Substitutions in a nanobody against a RelE/ParE family toxin

The target was a bacterial RelE/ParE family toxin of a type II toxin-antitoxin system.

Target sequence: MPSSFRMSAKAVEDLKLIGLFMLQRWGRDQRNTYLHKLDESFHLLSEQPFSGAVCDDIRRGYRVYHVGRHLIFYRLVASRVEIIRILHERMNVEGQMGDSKGR

Starting nanobody, numbered sequentially along the chain: QVQLQESGGGLVQAGGSLRLSCAASERISNNGRIGWFRQAPGREREFLAQILWIIGLPYYAESVKDRTTISRDNAKNTVYLEMNNLNADDTGIYFCAAGFGSSSPSAEDYDYWGQGTQVTVSS

All structures and changes in binding described here were computed, not measured.

Round 1. The binder bearing F100V+Y112W was predicted to stick to the target less well than the starting design. Both substitutions lay in CDR3, one shrinking a hydrophobic side chain and the other enlarging an aromatic one. Neither design could be placed reliably on the target, so contacts offered no explanation.

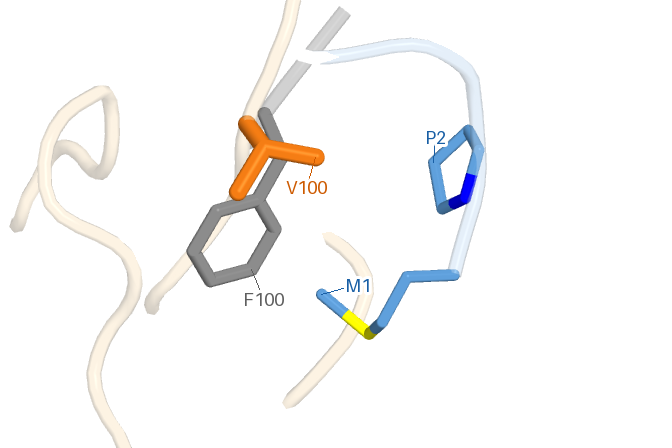
F100V near target Met1 and Pro2, with the old side chain in gray, the new one in orange and target residues in blue. Dashes in these pictures mark polar contacts in a single prediction; only those that persist from model to model count as bonds in the text.

Round 2. In terms of predicted binding, S102N+Y112D was a step backward from the starting design, still the current lead. Adding an amide and trading a ring for an acid in CDR3 left the binding mode unresolved.

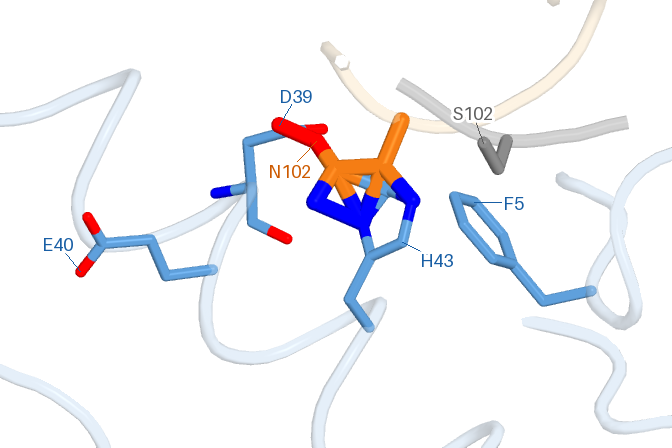
S102N with target Phe5, Asp39, Glu40 and His43, the old binder overlaid on the new pose.

Round 3. Were the binder to take on P58V+S103A, the expected result would be a loss of binding. CDR2 gave up a rigid proline and CDR3 a hydroxyl, and no dependable interface emerged.

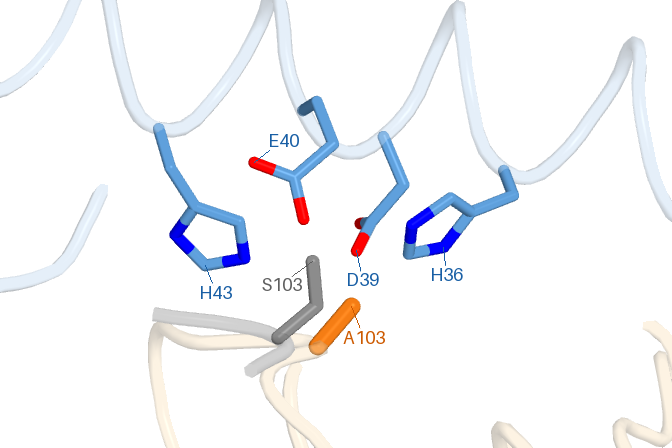
S103A with target His36, Asp39, Glu40 and His43.

Round 4. With N30W+L57W+S103K in place, the modelled binder held the target more loosely. Tryptophans in CDR1 and CDR2 and a positive charge in CDR3 did not settle it on a site.

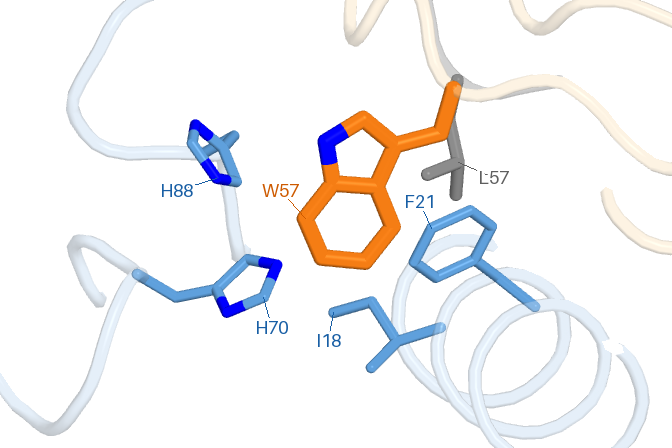
L57W with target Ile18, Phe21, His70 and His88, the old binder overlaid on the new pose.

Round 5. L57R+D111Q was predicted to impair binding. An arginine in CDR2 and the removal of a CDR3 acid made the binder more positive, but its placement stayed uncertain.

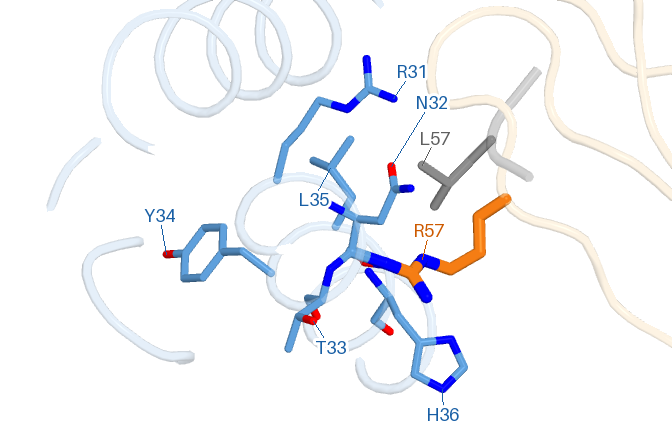
L57R beside the target stretch from Arg31 to His36.

Round 6. The binder bearing L57H+Y59T was expected to stick less well than the current lead. CDR2 exchanged a leucine for a polar ring and a tyrosine for a smaller alcohol, again without a trustworthy structure to interpret. The starting sequence was kept.

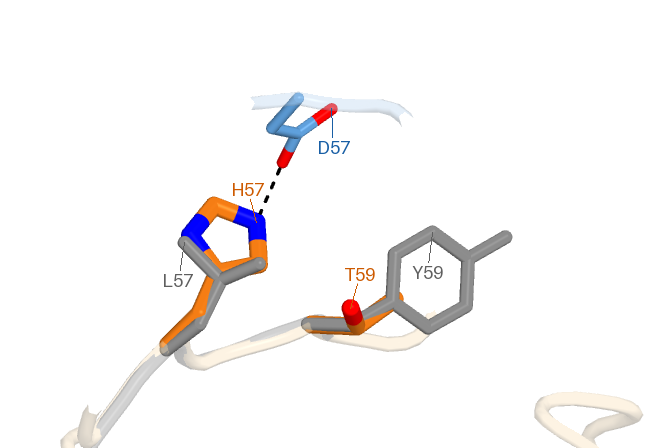
L57H+Y59T with target Asp57, the old binder overlaid on the new pose.

Round 7. In computed binding, I54A+G56E+D109G was a large improvement over the current lead. The binder now had a defined position, with Ala54 in CDR2 resting against target Val12 on a helix. Neither Glu56 in CDR2 nor Gly109 in CDR3 made a lasting contact. The smaller alanine may have let the loop seat, but its effect could not be separated from the others. All three were carried forward.

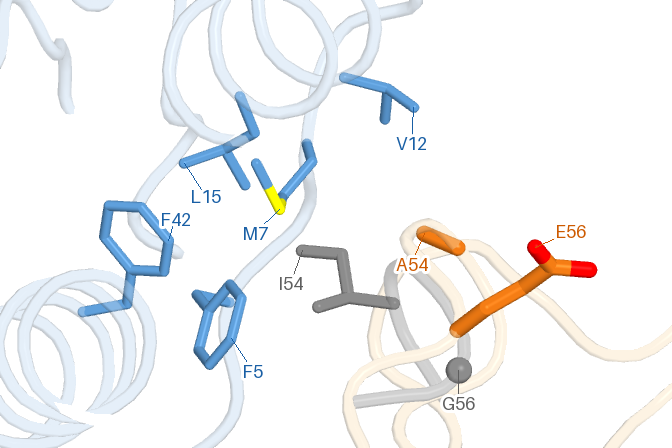
I54A+G56E with target Phe5, Met7, Val12, Leu15 and Phe42.

Round 8. Taking on L57W+G101H brought a predicted loss of binding. Binder Leu57 had nestled against target Asn32, Leu35 and His36; tryptophan kept those contacts and added a hydrogen bond to Asn32. His101 in CDR3 only grazed target His43. Elsewhere, the binder's Pro58 backbone lost its hydrogen bond to target His36, suggesting that the larger ring disturbed its neighbours. The pair was dropped.

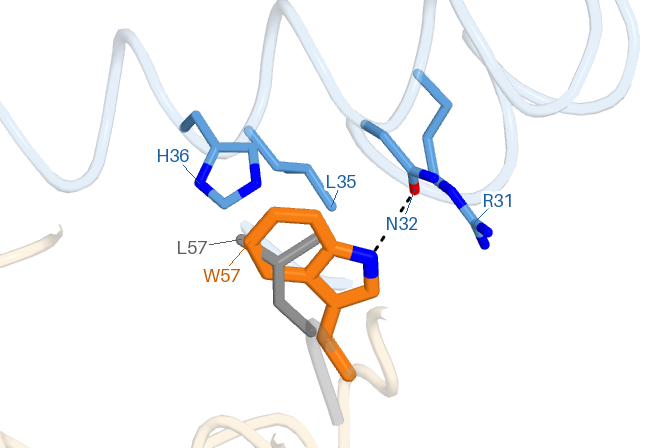
L57W with target Arg31, Asn32, Leu35 and His36.

Round 9. Once R33M+L57I+Y59T was introduced, the binder was predicted to bind far more loosely. Binder Leu57 and Tyr59 had both leaned on the target helix around His36, while Arg33 in CDR1 had no consistent partner. The variant could no longer be placed with confidence and was discarded. Poorer packing on that helix or the lost positive charge could have contributed.

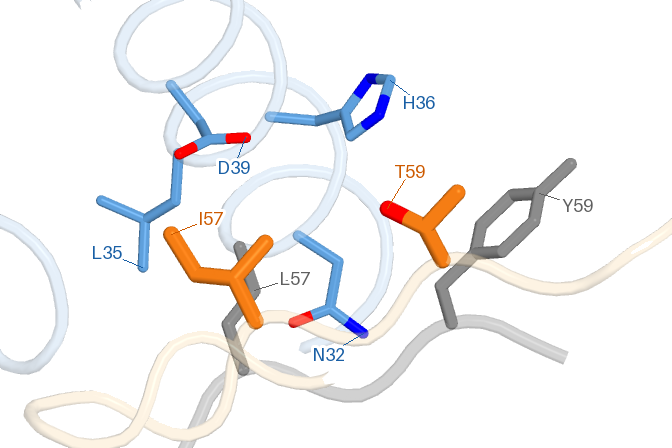
L57I+Y59T with target Asn32, Leu35, His36 and Asp39.

Round 10. S104R+A107G greatly improved predicted binding. Neither CDR3 position had engaged the target steadily, but Arg104 lay against target His43 and formed a salt bridge with Glu47, while Gly107 stayed free. The binder shifted: its Asn31 moved from target Phe5 to Met7, and its Ile55 backbone gained a hydrogen bond to target Arg31. A long cation reaching an acid was a plausible cause, though glycine's flexibility may also have helped. Both substitutions joined the current lead.

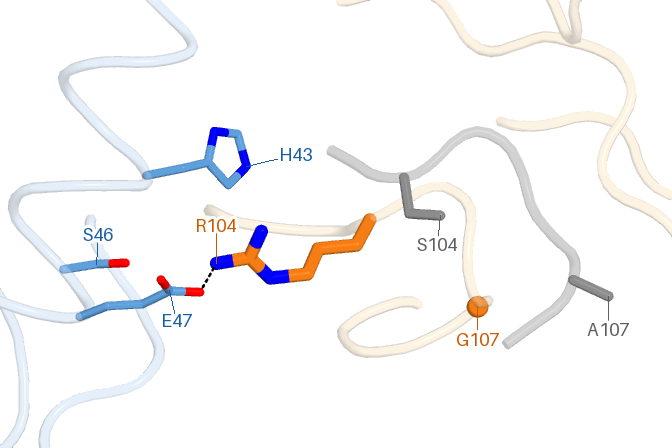
S104R+A107G with target His43, Ser46 and Glu47.

Round 11. The binder bearing I28L+W53V+F100R+P105S was predicted to stick better than the current lead. Binder Phe100 had merely brushed target Arg6, whereas Arg100 lay against target Ser4 and hydrogen bonded to it, a reasonable match for a polar loop residue. The other three positions, one in each CDR, had no stable contact before or after. Binder Asn30 now bonded to the target backbone at Met7, and binder Asn31 returned to it at Phe5. All four substitutions were kept, with their separate shares unknown.

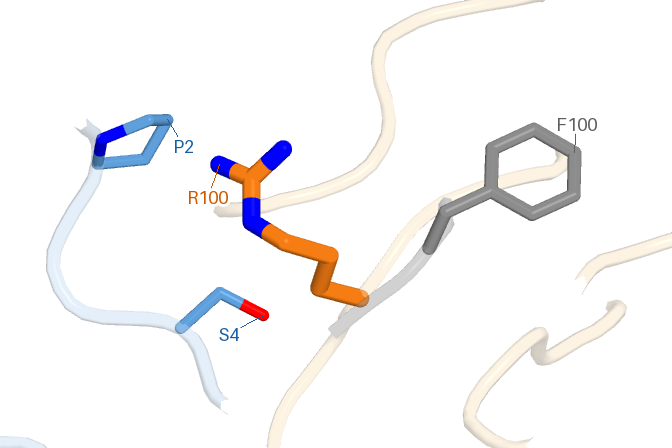
F100R with target Pro2 and Ser4, the old binder overlaid on the new pose.

Round 12. In modelled binding, E56D+L57F was a large step backward. The backbone of binder Glu56 had hydrogen bonded to target Arg31, which Asp56 hardly reached. Phe57 kept leucine's contacts with target Leu35 and His36 but exchanged Asn32 for Asp39. The binder shifted and lost packing on target Phe5 and Met7, so a poorer CDR2 fit seemed to spread across the interface. Neither substitution was retained.

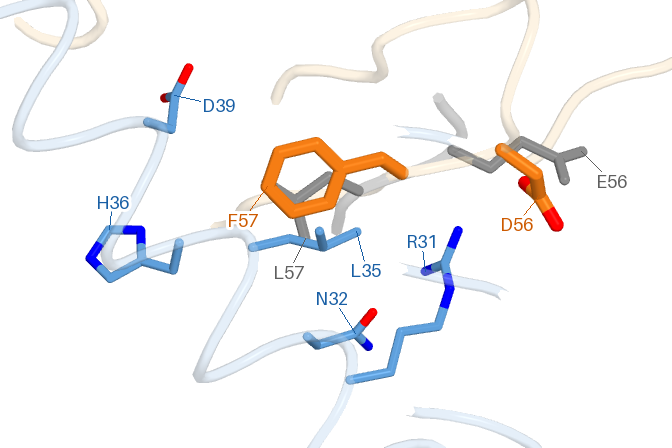
E56D+L57F with target Arg31, Asn32, Leu35, His36 and Asp39.

Round 13. Were the binder to take on R100H+S102R, essentially no change in binding would be expected. His100 gave up target Ser4 for Met1 and Ser3, and Arg102 settled against target His43, which serine had only skimmed. Binder Tyr59 lost its hydrogen bond to target Asp39. Gains and losses apparently cancelled, and the current lead stood.

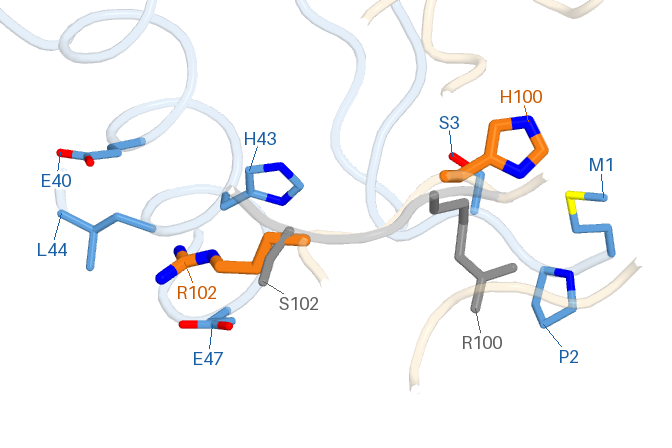
R100H+S102R with target Met1, Pro2, Ser3, Glu40, His43, Leu44 and Glu47.

Round 14. With R33S+L52F+Y59I+S102D, the binder's computed hold on the target was far looser. In the current lead, Arg33 formed a salt bridge with target Asp39, Tyr59 hydrogen bonded to the same acid, and Leu52 rested on target Met7. The rejected variant had no reliable binding mode. Removing both partners of target Asp39 was a likely cause, although the bulkier Phe52 or the added CDR3 acid might have mattered too.

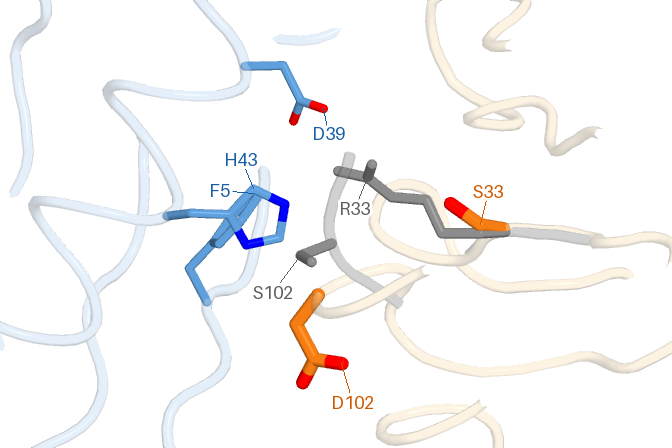
R33S+S102D with target Phe5, Asp39 and His43, the variant overlaid on the earlier design's pose.

Round 15. N31F+R33N+P58S+S103R severely impaired predicted binding. Each replaced binder residue had made a polar link to the target: Asn31 to the Phe5 backbone, Arg33 to Asp39, the Pro58 backbone to His36, and Ser103 to Glu40. The variant could not be positioned convincingly, so the damage could not be apportioned, and it was set aside.

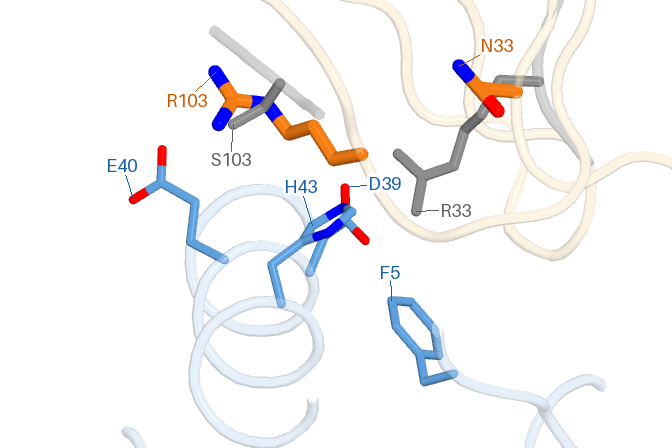
R33N+S103R with target Phe5, Asp39, Glu40 and His43, the variant overlaid on the earlier design's pose.

Round 16. The binder bearing N30M+N31W+R100I+S102Q was predicted to stick less well than the current lead. Met30 touched target Ala9 and Val12, and Trp31 spread over target Phe5, Met7, Val12, Leu15 and Phe42. Gln102 added hydrogen bonds with target Phe5 and His43. However, both asparagines' bonds to the target backbone disappeared, as did the bonds to target Ser4 and Glu40. Broader hydrophobic contact apparently did not repay these losses, and the variant was dropped.

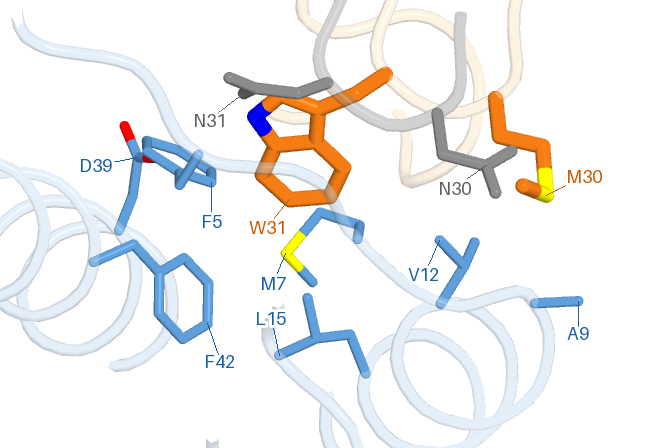
N30M+N31W with target Phe5, Met7, Ala9, Val12, Leu15, Asp39 and Phe42.

Round 17. In terms of predicted binding, L52K+E56G+R100D+D111E was a step backward. Lys52 brought a charge near hydrophobic target Met7 and Leu15 and lost leucine's packing. Gly56 and Asp100 lacked the earlier hydrogen bonds to target Arg31 and Ser4, respectively, while position 111 remained unengaged. Binder Ser103 also released target Glu40. Any of these losses could have contributed, and nothing was carried forward.

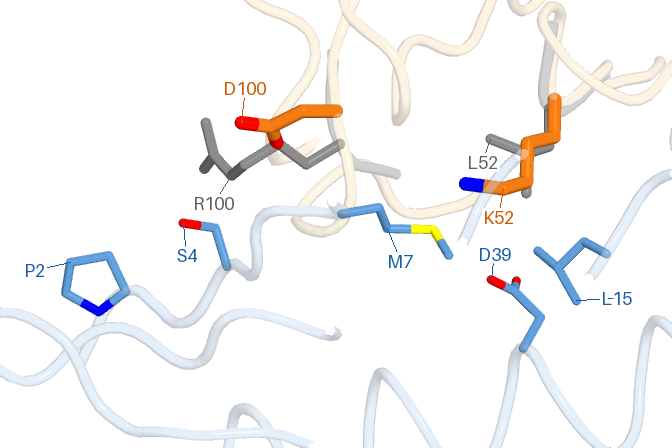
L52K+R100D with target Pro2, Ser4, Met7, Leu15 and Asp39.

Round 18. Taking on R33Y+R100Y gave a large loss of modelled binding. Tyr33 lay against target Phe5, Asp39 and His43, but offered Asp39 a neutral hydrogen bond in place of a salt bridge. Tyr100 contacted target Arg6 instead of Ser4. The binder moved, and its Asn30 came away from target Met7 and Val12. A new salt bridge from binder Arg104 to target Asp39 evidently did not compensate, and the current lead stayed.

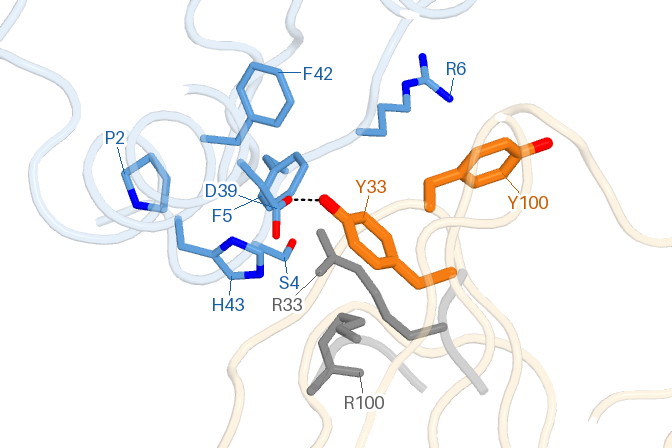
R33Y+R100Y with target Ser4, Phe5, Arg6, Asp39 and His43.

Round 19. Once N30L+R33H was introduced, the binder was expected to bind far more loosely. Leu30, unable to replace asparagine's hydrogen bond to the target Met7 backbone, made only glancing contact with target Val12 and Lys16. His33 met target Phe5 and hydrogen bonded to Asp39 without a salt bridge. Binder Tyr59 and Ser103 also lost their bonds to target Asp39 and Glu40, suggesting that these polar contacts depended on one another. The pair was rejected.

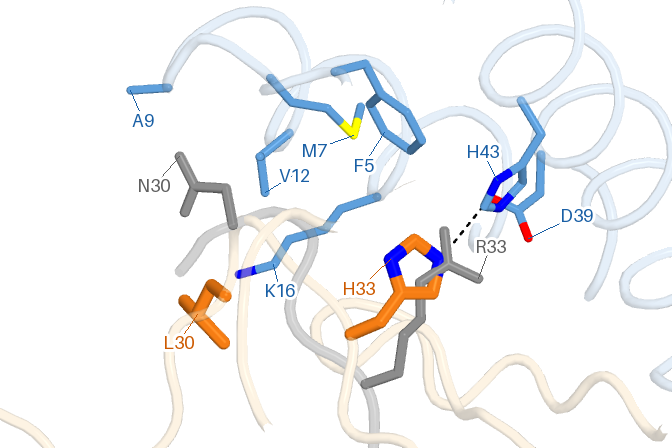
N30L+R33H with target Phe5, Met7, Val12, Lys16 and Asp39.

The best design was the one from round 11, carrying I28L+W53V+I54A+G56E+F100R+S104R+P105S+A107G+D109G. It was predicted to bind far better than the starting nanobody, through a confidently modelled interface.

Final sequence: QVQLQESGGGLVQAGGSLRLSCAASERLSNNGRIGWFRQAPGREREFLAQILVAIELPYYAESVKDRTTISRDNAKNTVYLEMNNLNADDTGIYFCAAGRGSSRSSGEGYDYWGQGTQVTVSS

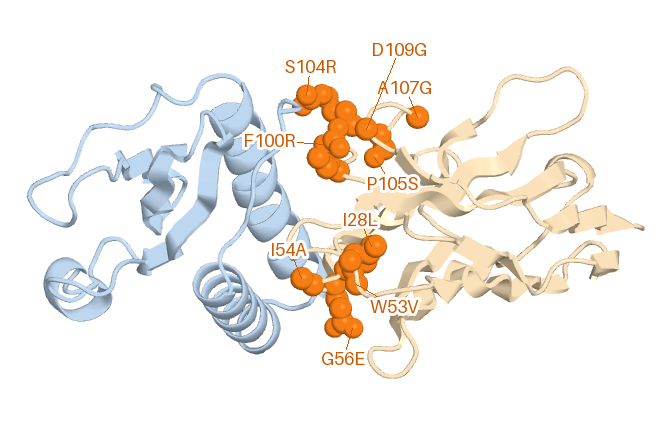
The whole final complex, with the target in pale blue, the binder in pale orange and side chains that differ from the start as orange spheres.

The predictions favored a binder that gripped both the target's N-terminal loop and its helical face. On the loop, that meant asparagines at binder positions 30 and 31 to bond with the backbone, and a hydrophobic Leu52 against target Met7. Binder Arg100 served target Ser4, although histidine there was tolerated alongside Arg102. On the helices, binder Ile55 covered target Leu15, the backbone of binder Ile55 and Glu56 held target Arg31, and binder Leu57, Pro58 and Tyr59 fitted over target Asn32, Leu35 and His36. The target's acids were best met by a cation and hydroxyls: binder Arg33 and Tyr59 at Asp39, and binder Ser103 at Glu40. A small residue at binder position 54 and an arginine at 104 accompanied the large gains, though neither was among the steady contacts of the final model.

The predictions argued most strongly against replacing binder Arg33: every variant without it fared far worse, even when a hydrogen bond to target Asp39 survived. They also disfavored exchanging the binder's Asn30 and Asn31 for hydrophobic bulk, putting a charge or a ring at position 52, and replacing Leu57 or Tyr59. Because substitutions always came in groups, these preferences remained inferences from recurring patterns.